Fitting a minibinder to Immunity protein 63 from Kribbella

The site on this target, Immunity protein 63 of a Kribbella polymorphic toxin system, poses a problem of mixed chemistry. Its strands expose aromatic rings among polar side chains, and a nearby helix carries both acidic and basic groups. A binder must cover the rings while finding partners for the polar atoms it buries.

Target sequence: MRAAAVVETVGRIVEARWPTTEAERVGLFAEVGFLDVSGGDRHFTALGGKGQWSTYDDQFLGFSLFLFEGEARPRYDELRRLLIERFGAPLEEWGPAELPAIAWNVRDLVMSMYCHSDQANCVQLALEHAERSAASERRAGAGR

Starting binder, 76 residues: KLKLRETENFTILDILNLLSFARRQLAELVKEMGTDDFDEDIVDEAVEEVMEEGVEYGDDAEKLFMELLEEKLKKR

Predicted structure:
């Protein structure tokens, strides 16, 4: 799978209406060519890698792709360059040099990418509904 | 050291998702506290402890991680 093809697919996804229901999620995933998208285990196949989707309060939240197994760092660097070229300056970058992470606001979504160079040696690329993501994080921190 | 191995409650992707959540939360806490005086293993330790508690990956796992992270930060 080429990094440019990943960016092209992300471009189509960010322009689509973000799903709320399971049926809408399955529809979007099928439209962009994701496979095995109806699994109850929240796993799917995409872009030469594996994916996992999630919900918040029974509404679709978003998904992560796990790509470029064995090539995490060079592919992270290549994707970072292409995503900045396509979507502009990131909202934030963080993490140590060997485990960098980056995020953008894109329309009503947060796009984030993580280099997992010390574990599975893959790139994680995630897209989530921004408002639902923020609510989910607030709930995780609640009651502290 | 954290091992990437499926368990009853966590797939490999679940573990990676929890790790990315954890890295983000640590980054937010570093900004709030204005310090990076943490053991580099604190995230891996907390993630491993969440996995050992028998919770399924999801909201409950994330909440437990935050509780454990906060406890570890108070000891430091």
């Amino acid at each position: 799978m080429r990094a440019a093809a990943v960016v092209e697919t992300v471009g189509r996804i960010v322009e689509a209406r973000w799903p709320t229901t399971e049926a809408e999620r399955v529809g979007l995933f099928a439209e962009v060519g994701f496979l095995d998208v109806s699994g109850g285990d929240r796993h799917f196949t995409a872009l030469g890698g594996k994916g996992q989707w999630s919900t918040y309060d029974d509404q679709f939240l978003g998904f992560s792709l796990f790509l470029f197994e064995g090539e995490a760092r060079p592919r992270y660097d290549e994707l970072r360059r292409l995503l900045i070229e396509r979507f502009g300056a990131p909202l934030e970058e963080w993490g140590p040099a060997e485990l960098p992470a980056i995020a953008w606001n894109v329309r009503d979504l947060v796009m984030s990418m993580y280099c997992h160079s010390d574990q599975a040696n893959c790139v994680q690329l995630a897209l989530e509904h921004a408002e639902r993501s923020a609510a989910s994080e607030r709930r995780a921190g609640a009651g502290r | 050291k954290l091992k990437l191995r499926e368990t009853e409650n966590f797939t490999i992707l679940d573990i990676l998702n929890l790790l990315s959540f954890a890295r983000r939360q640590l980054a937010e806490l570093v900004k709030e506290m204005g310090t990076d005086d943490f053991d580099e293993d604190i995230v891996d330790e907390a993630v491993e402890e969440v996995m050992e508690e028998g919770v399924e990956y999801g909201d409950d796992a994330e909440k437990l991680f935050m509780e454990l992270l906060e406890e570890k930060l108070k000891k430091r």

Every structure and binding change here comes from computer prediction, not measurement. Each step modifies the best design so far, called the reference, and is compared with it. Substitutions are always in the binder.

Problem 1. Binder loop residue L2 grazes target Q119. In helix 1, L16 packs against target F66, H116 and A120, and F21 against target A140. Does L2S with L16Y and F21Y gain or lose predicted affinity?

Solution. It loses a great deal. S2 makes a backbone hydrogen bond to target Q119, Y16 trades target H116 for C122, and Y21 hardly reaches target A140. The larger, more polar tyrosines may fit poorly, but no substitution is isolated.

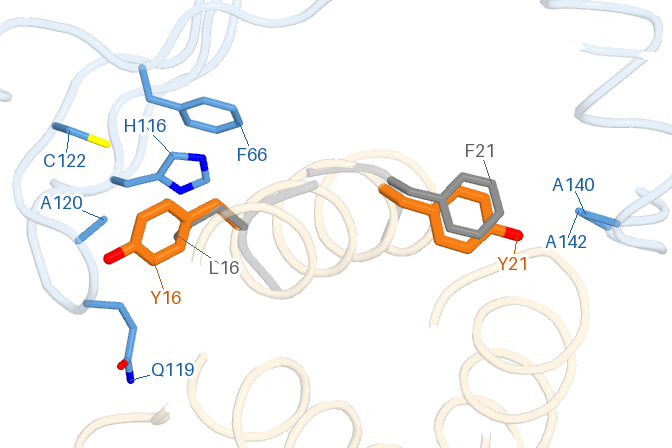
L16Y and F21Y near target F66, H116, A120 and A140, with old side chains gray, new ones orange and target residues blue. These views use one predicted model apiece and draw its polar contacts as dashes; the text counts only contacts that most of the models share.

Problem 2. R24, in binder helix 1, forms a salt bridge with target E92 and lies against target W94. Does R24E raise, lower or preserve predicted binding?

Solution. It lowers it sharply. E24 finds no lasting partner, the binder shifts, and its F21 leaves target A140. Reversing the charge probably turns attraction to this acidic patch into repulsion.

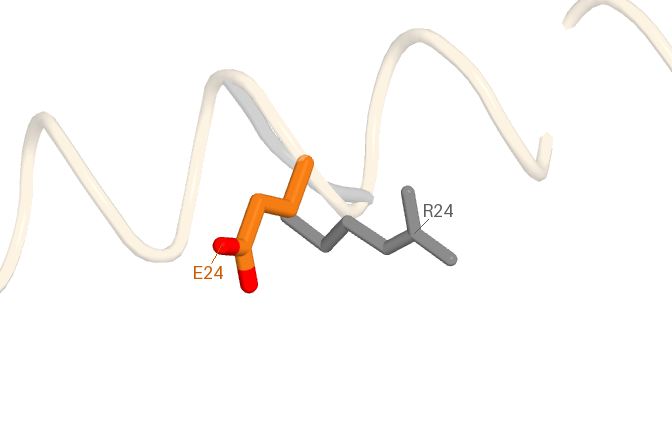
R24E, with the old binder laid onto the new pose and no target residue close enough to draw.

Problem 3. D59, in binder helix 3, forms a salt bridge with target R139. What is the predicted verdict on D59E?

Solution. Beneficial, and this variant becomes the reference. E59 keeps the bridge and also packs against the arginine. Its extra methylene probably adds contact surface while letting the charges meet comfortably.

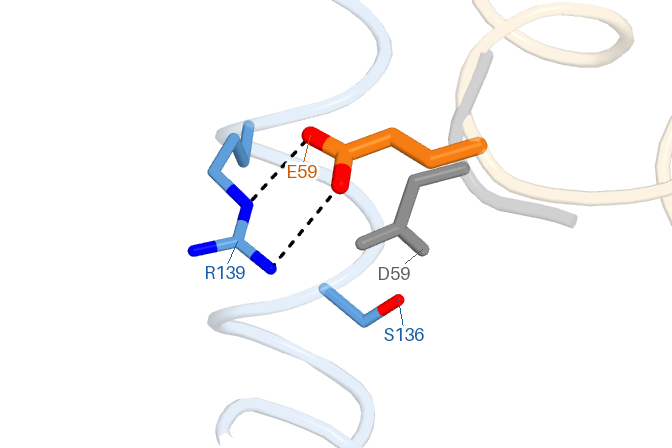
D59E beside target S136 and R139.

Problem 4. E40, in binder helix 2, rests on target P96. Is E40Q bad news for predicted binding?

Solution. It is neither good nor bad, so the reference stays. Q40 rests on target L99 instead, and binder R23 gains a hydrogen bond to that leucine's backbone. Charge seems to matter little at position 40.

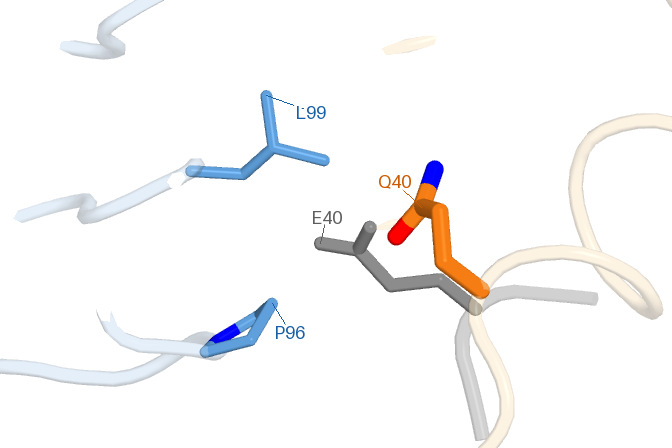
E40Q with target P96 and L99.

Problem 5. In binder helix 1, Q25 brushes target E137, E28 sits near the like charge of target E92, and K31 forms a salt bridge with that same glutamate. Classify Q25G with E28Q and K31M by its predicted effect on affinity.

Solution. Strongly affinity-reducing. G25 and M31 make no stable contact, and Q28 only skims target E137. The lost bridge and a helix-loosening glycine could each outweigh any relief from repulsion.

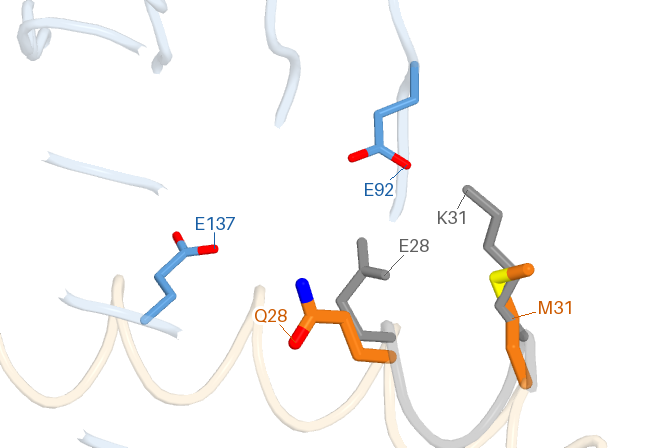
E28Q and K31M with target E92 and E137.

Problem 6. E70, in binder helix 3, makes only slight contact with target R144 in the reference. What happens to predicted affinity with E70D?

Solution. It holds steady, and the substitution is not kept. The shorter D70 loses the contact, while binder M66 settles against target R144. So marginal a contact was probably contributing little.

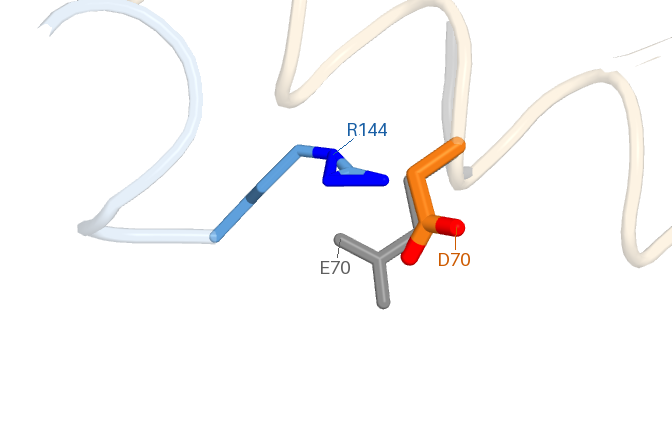
E70D and target R144.

Problem 7. A27, in binder helix 1, packs against target W94. Does A27F gain or lose predicted affinity?

Solution. Neither, and alanine stays. F27 touches target E92 as well as W94. There appears to be room for a ring, but the added contact brings no clear reward.

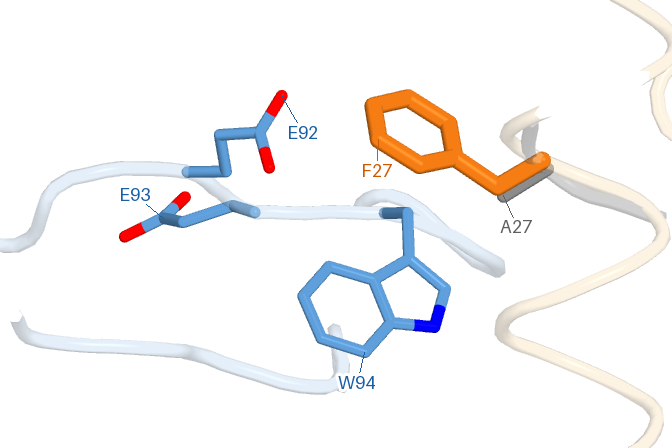
A27F alongside target E92, E93 and W94.

Problem 8. Binder D14, in helix 1, hydrogen bonds to target Q52. Binder E40 rests on target P96, and E62, in helix 3, grazes target S136 and A140. Does D14N with E40Q and E62D raise, lower or preserve predicted binding?

Solution. It preserves it, leaving the reference unchanged. N14 keeps the hydrogen bond, which an amide can make as well as an acid. Q40 and D62 only brush target P96 and A140, respectively.

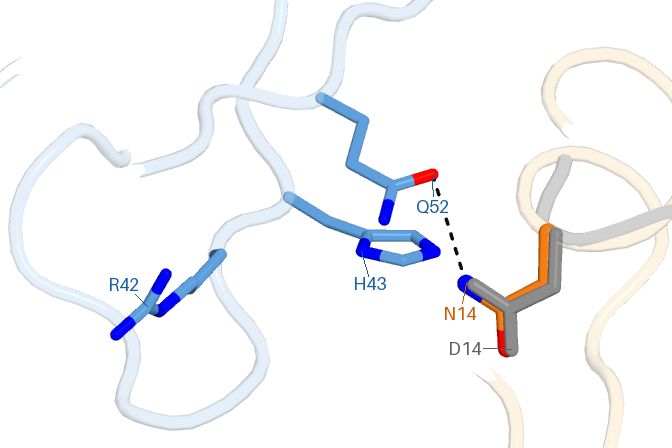
D14N near target R42, H43 and Q52.

Problem 9. In the reference, binder R23 of helix 1 lightly touches target W94, C115, H116 and Q119. Binder R24 pairs with target E92 and lies against W94, and binder E40 rests on target P96. What is the predicted verdict on R23M with R24K and E40Q?

Solution. Beneficial, and all three pass into the new reference. M23 packs against target Y114. K24 keeps contact with target W94 but forms its bridge with E137, and Q40 covers target P96 and L99. Since E40Q alone was neutral, the gain probably involves position 23, 24 or both. Methionine may suit the aromatic surface better than a loosely held arginine.

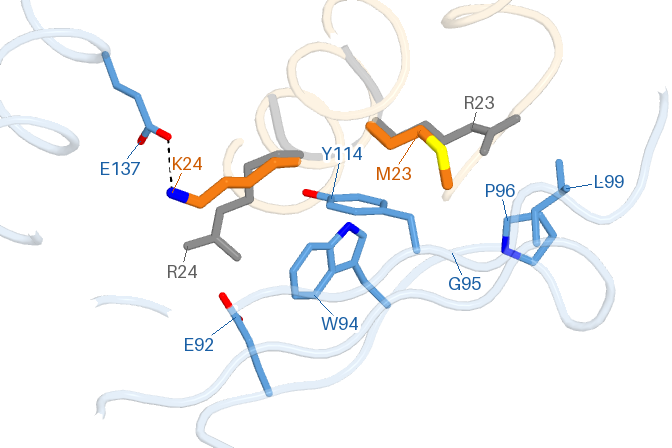
R24K and R23M among target E92, W94, Y114 and E137.

Problem 10. Binder F21 and helix 3 residue M66 both pack against target A140, while binder E62 grazes target S136 and A140. Is F21Q with E62F and M66K bad news for predicted binding?

Solution. Yes, and the reference stands. Q21 and F62 have no steady partner, and K66 moves to target G141. Losing nonpolar cover over target A140 is a plausible cause.

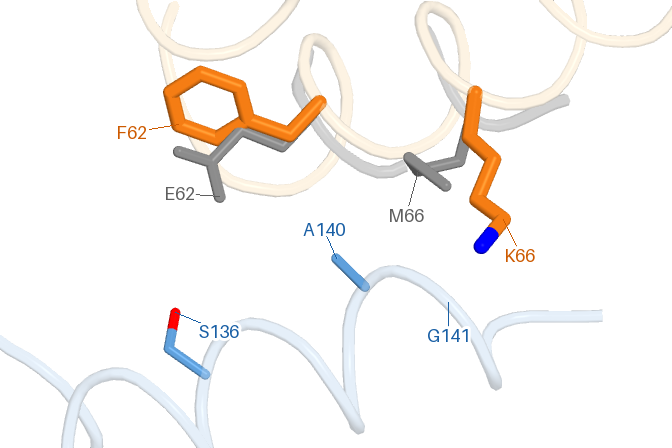
M66K and E62F near target S136, A140 and G141.

Problem 11. N17, in binder helix 1, hydrogen bonds to target Q52, S64 and Q124. Binder M66 lies on target A140, and binder E70 now forms a salt bridge with target R144. Classify N17D with M66V and E70D by its predicted effect on affinity.

Solution. Neutral, so none is kept. D17 retains these hydrogen bonds, V66 packs against target R144, and D70 scarcely reaches it. Binder D14 gains a bridge to target R42, which may offset the lost one.

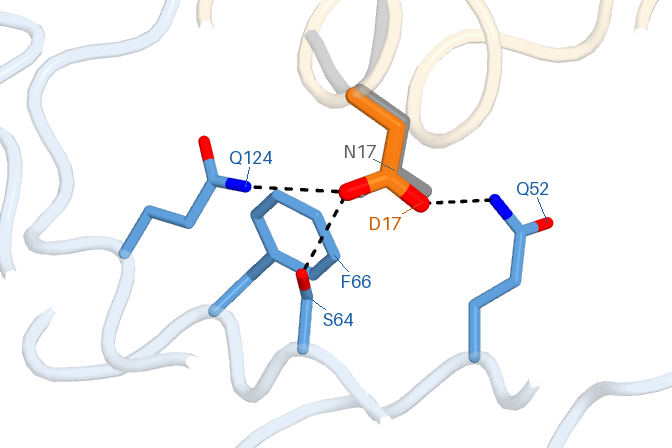
N17D with target Q52, S64, F66 and Q124.

Problem 12. Return to binder N17 and its bonds to target Q52, S64 and Q124. What happens to predicted affinity with N17D alone?

Solution. It holds steady, and asparagine stays. The same bonds persist, and binder D14 again pairs with target R42. Shape and hydrogen bonding seem to matter more than charge here.

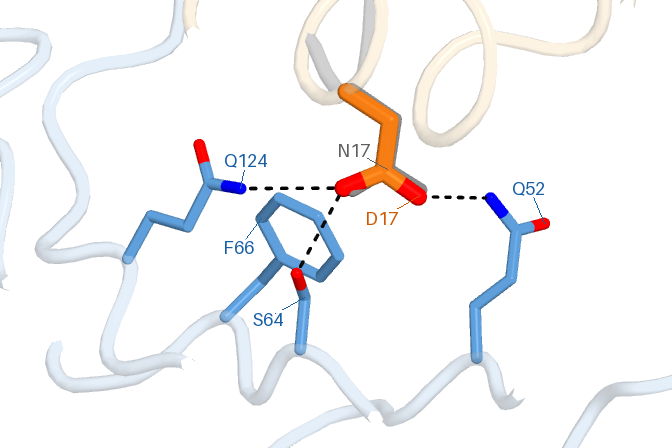
N17D alone, beside target Q52, S64, F66 and Q124.

Problem 13. T11, in the binder loop before helix 1, lightly touches target H43 and Q52. Does T11H gain or lose predicted affinity?

Solution. It loses heavily. H11 packs against target H43, but the binder shifts. Its S20 loses a backbone hydrogen bond to target Y114, and its K24 parts from target E137. The ring probably needs more room than the original pose allows.

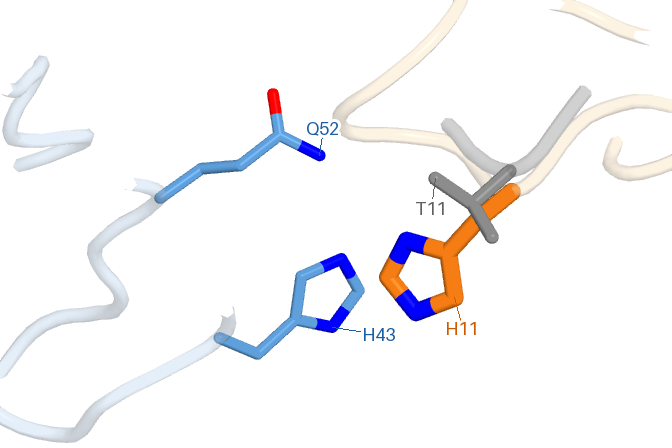
T11H next to target H43 and Q52.

Problem 14. In binder helix 1, L13 packs against target H43, Q52 and F66, and D14 bonds to target Q52. Binder S20 lies on target Y114 and hydrogen bonds to Y114 and Q124. Does L13K with D14I and S20D raise, lower or preserve predicted binding?

Solution. It lowers it drastically. The binder cannot be placed reliably, so its new contacts are unknown. Putting charges at two closely packed positions and removing a polar partner could all contribute.

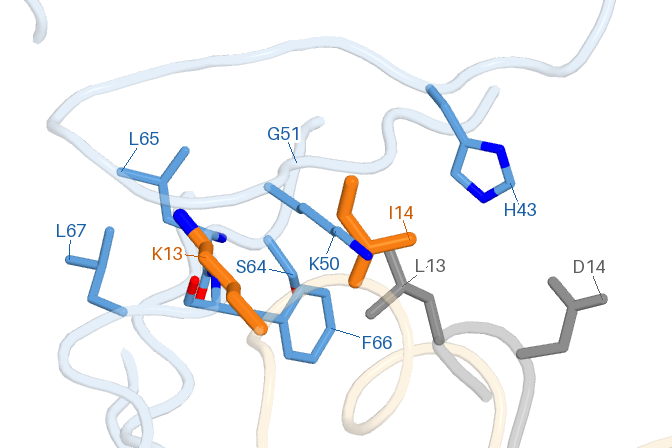
L13K and D14I, with the variant laid onto the earlier design's pose, near target H43, S64 and F66.

Problem 15. Binder L16 packs against target F66, H116 and A120. Binder Q25 brushes target E137, and binder E28 now lies near that acid's like charge. What is the predicted verdict on L16I with Q25P and E28R?

Solution. Severely detrimental. I16 keeps the leucine's partners, P25 has none, and R28 skims target E92. Binder N17 and S20 lose hydrogen bonds to target S64 and Y114, respectively. Proline may distort helix 1, though it is not tested alone.

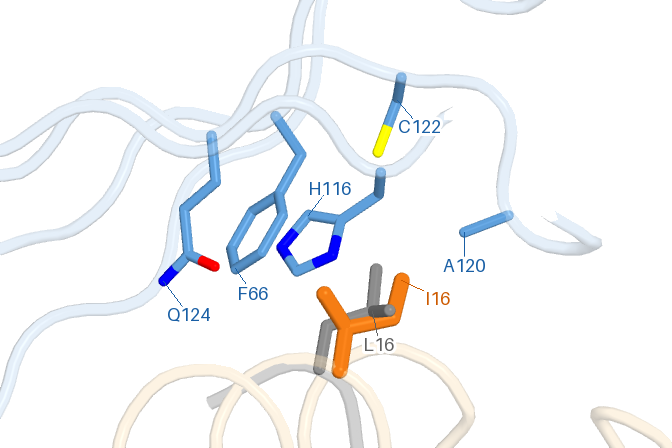
L16I among target F66, H116, A120 and C122.

Problem 16. Binder L13 packs against target H43, Q52 and F66, and binder M23 against target Y114. Binder E59 pairs with target R139. Is L13A with M23Q and E59F bad news for predicted binding?

Solution. Yes. A13 reaches only target F66, Q23 makes glancing contacts, and F59 packs against target R139 and A140 without a salt bridge. Thinner packing and the missing charge pair may share the blame.

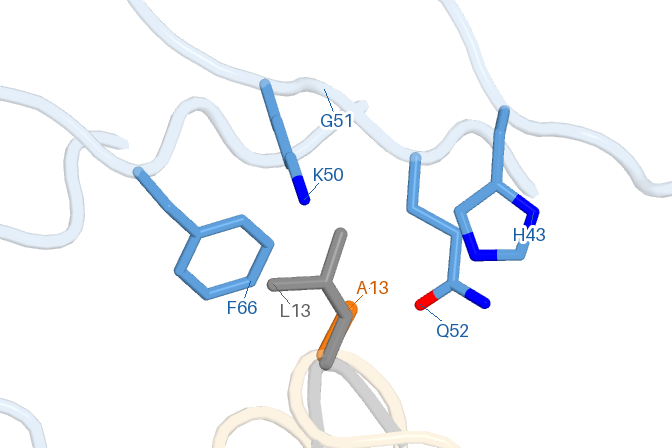
L13A near target H43, Q52 and F66.

Problem 17. Binder S20 bonds to target Y114 and Q124, binder F21 packs against target A140, and binder E62 grazes target S136 and A140. Classify S20N with F21Q and E62D by its predicted effect on affinity.

Solution. Strongly affinity-reducing. N20 keeps the bond to target Q124 but loses the backbone bond to Y114, and Q21 has no lasting contact. D62 gains a bridge to target R144, while binder K24 switches from target E137 to E92. Crowding at position 20 and the missing ring at 21 are likely causes.

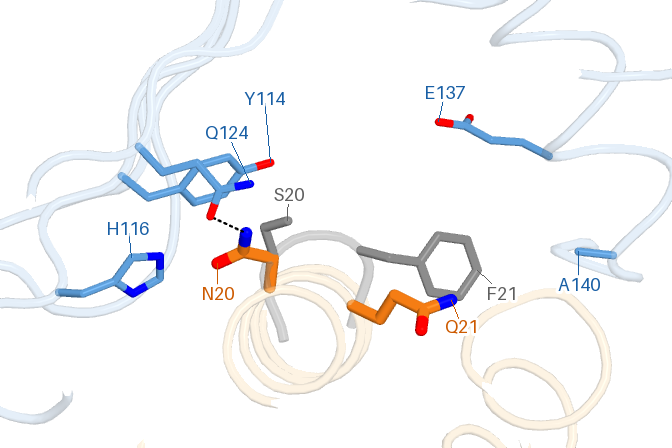
S20N and F21Q with target Y114, Q124, E137 and A140.

The best design overall comes from step 9 and carries R23M, R24K, E40Q and D59E. It is predicted to bind better than the start, with a confidently modelled interface.

Final binder: KLKLRETENFTILDILNLLSFAMKQLAELVKEMGTDDFDQDIVDEAVEEVMEEGVEYGEDAEKLFMELLEEKLKKR

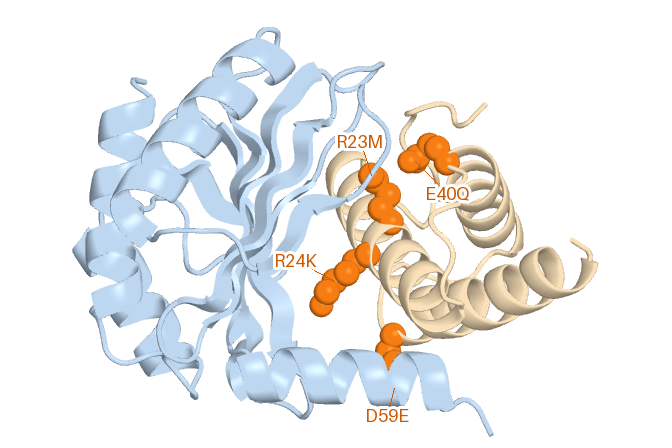
The whole final complex, with the target pale blue, the binder pale orange and side chains that differ from the start as orange spheres.

The predictions favor an intact binder helix 1 laid across the target's strands. They favor leucines at binder positions 13 and 16 against target F66, asparagine or aspartate at 17 for target Q52, S64 and Q124, and small serine at 20 with methionine at 23 against target Y114. Binder F21 covers target A140, and binder K31 pairs with target E92. Much of this evidence comes from grouped substitutions, so individual roles remain inferred.

Single substitutions give clearer support for a positive charge at binder position 24, near target E92 and E137, and for glutamate at 59, facing target R139. Binder positions 27, 40 and 70 tolerate the changes tried. The predictions argue against an acid at 24, a bulky ring at 11 and, less certainly, glycine or proline at 25 and polar replacements for the binder's packed nonpolar side chains.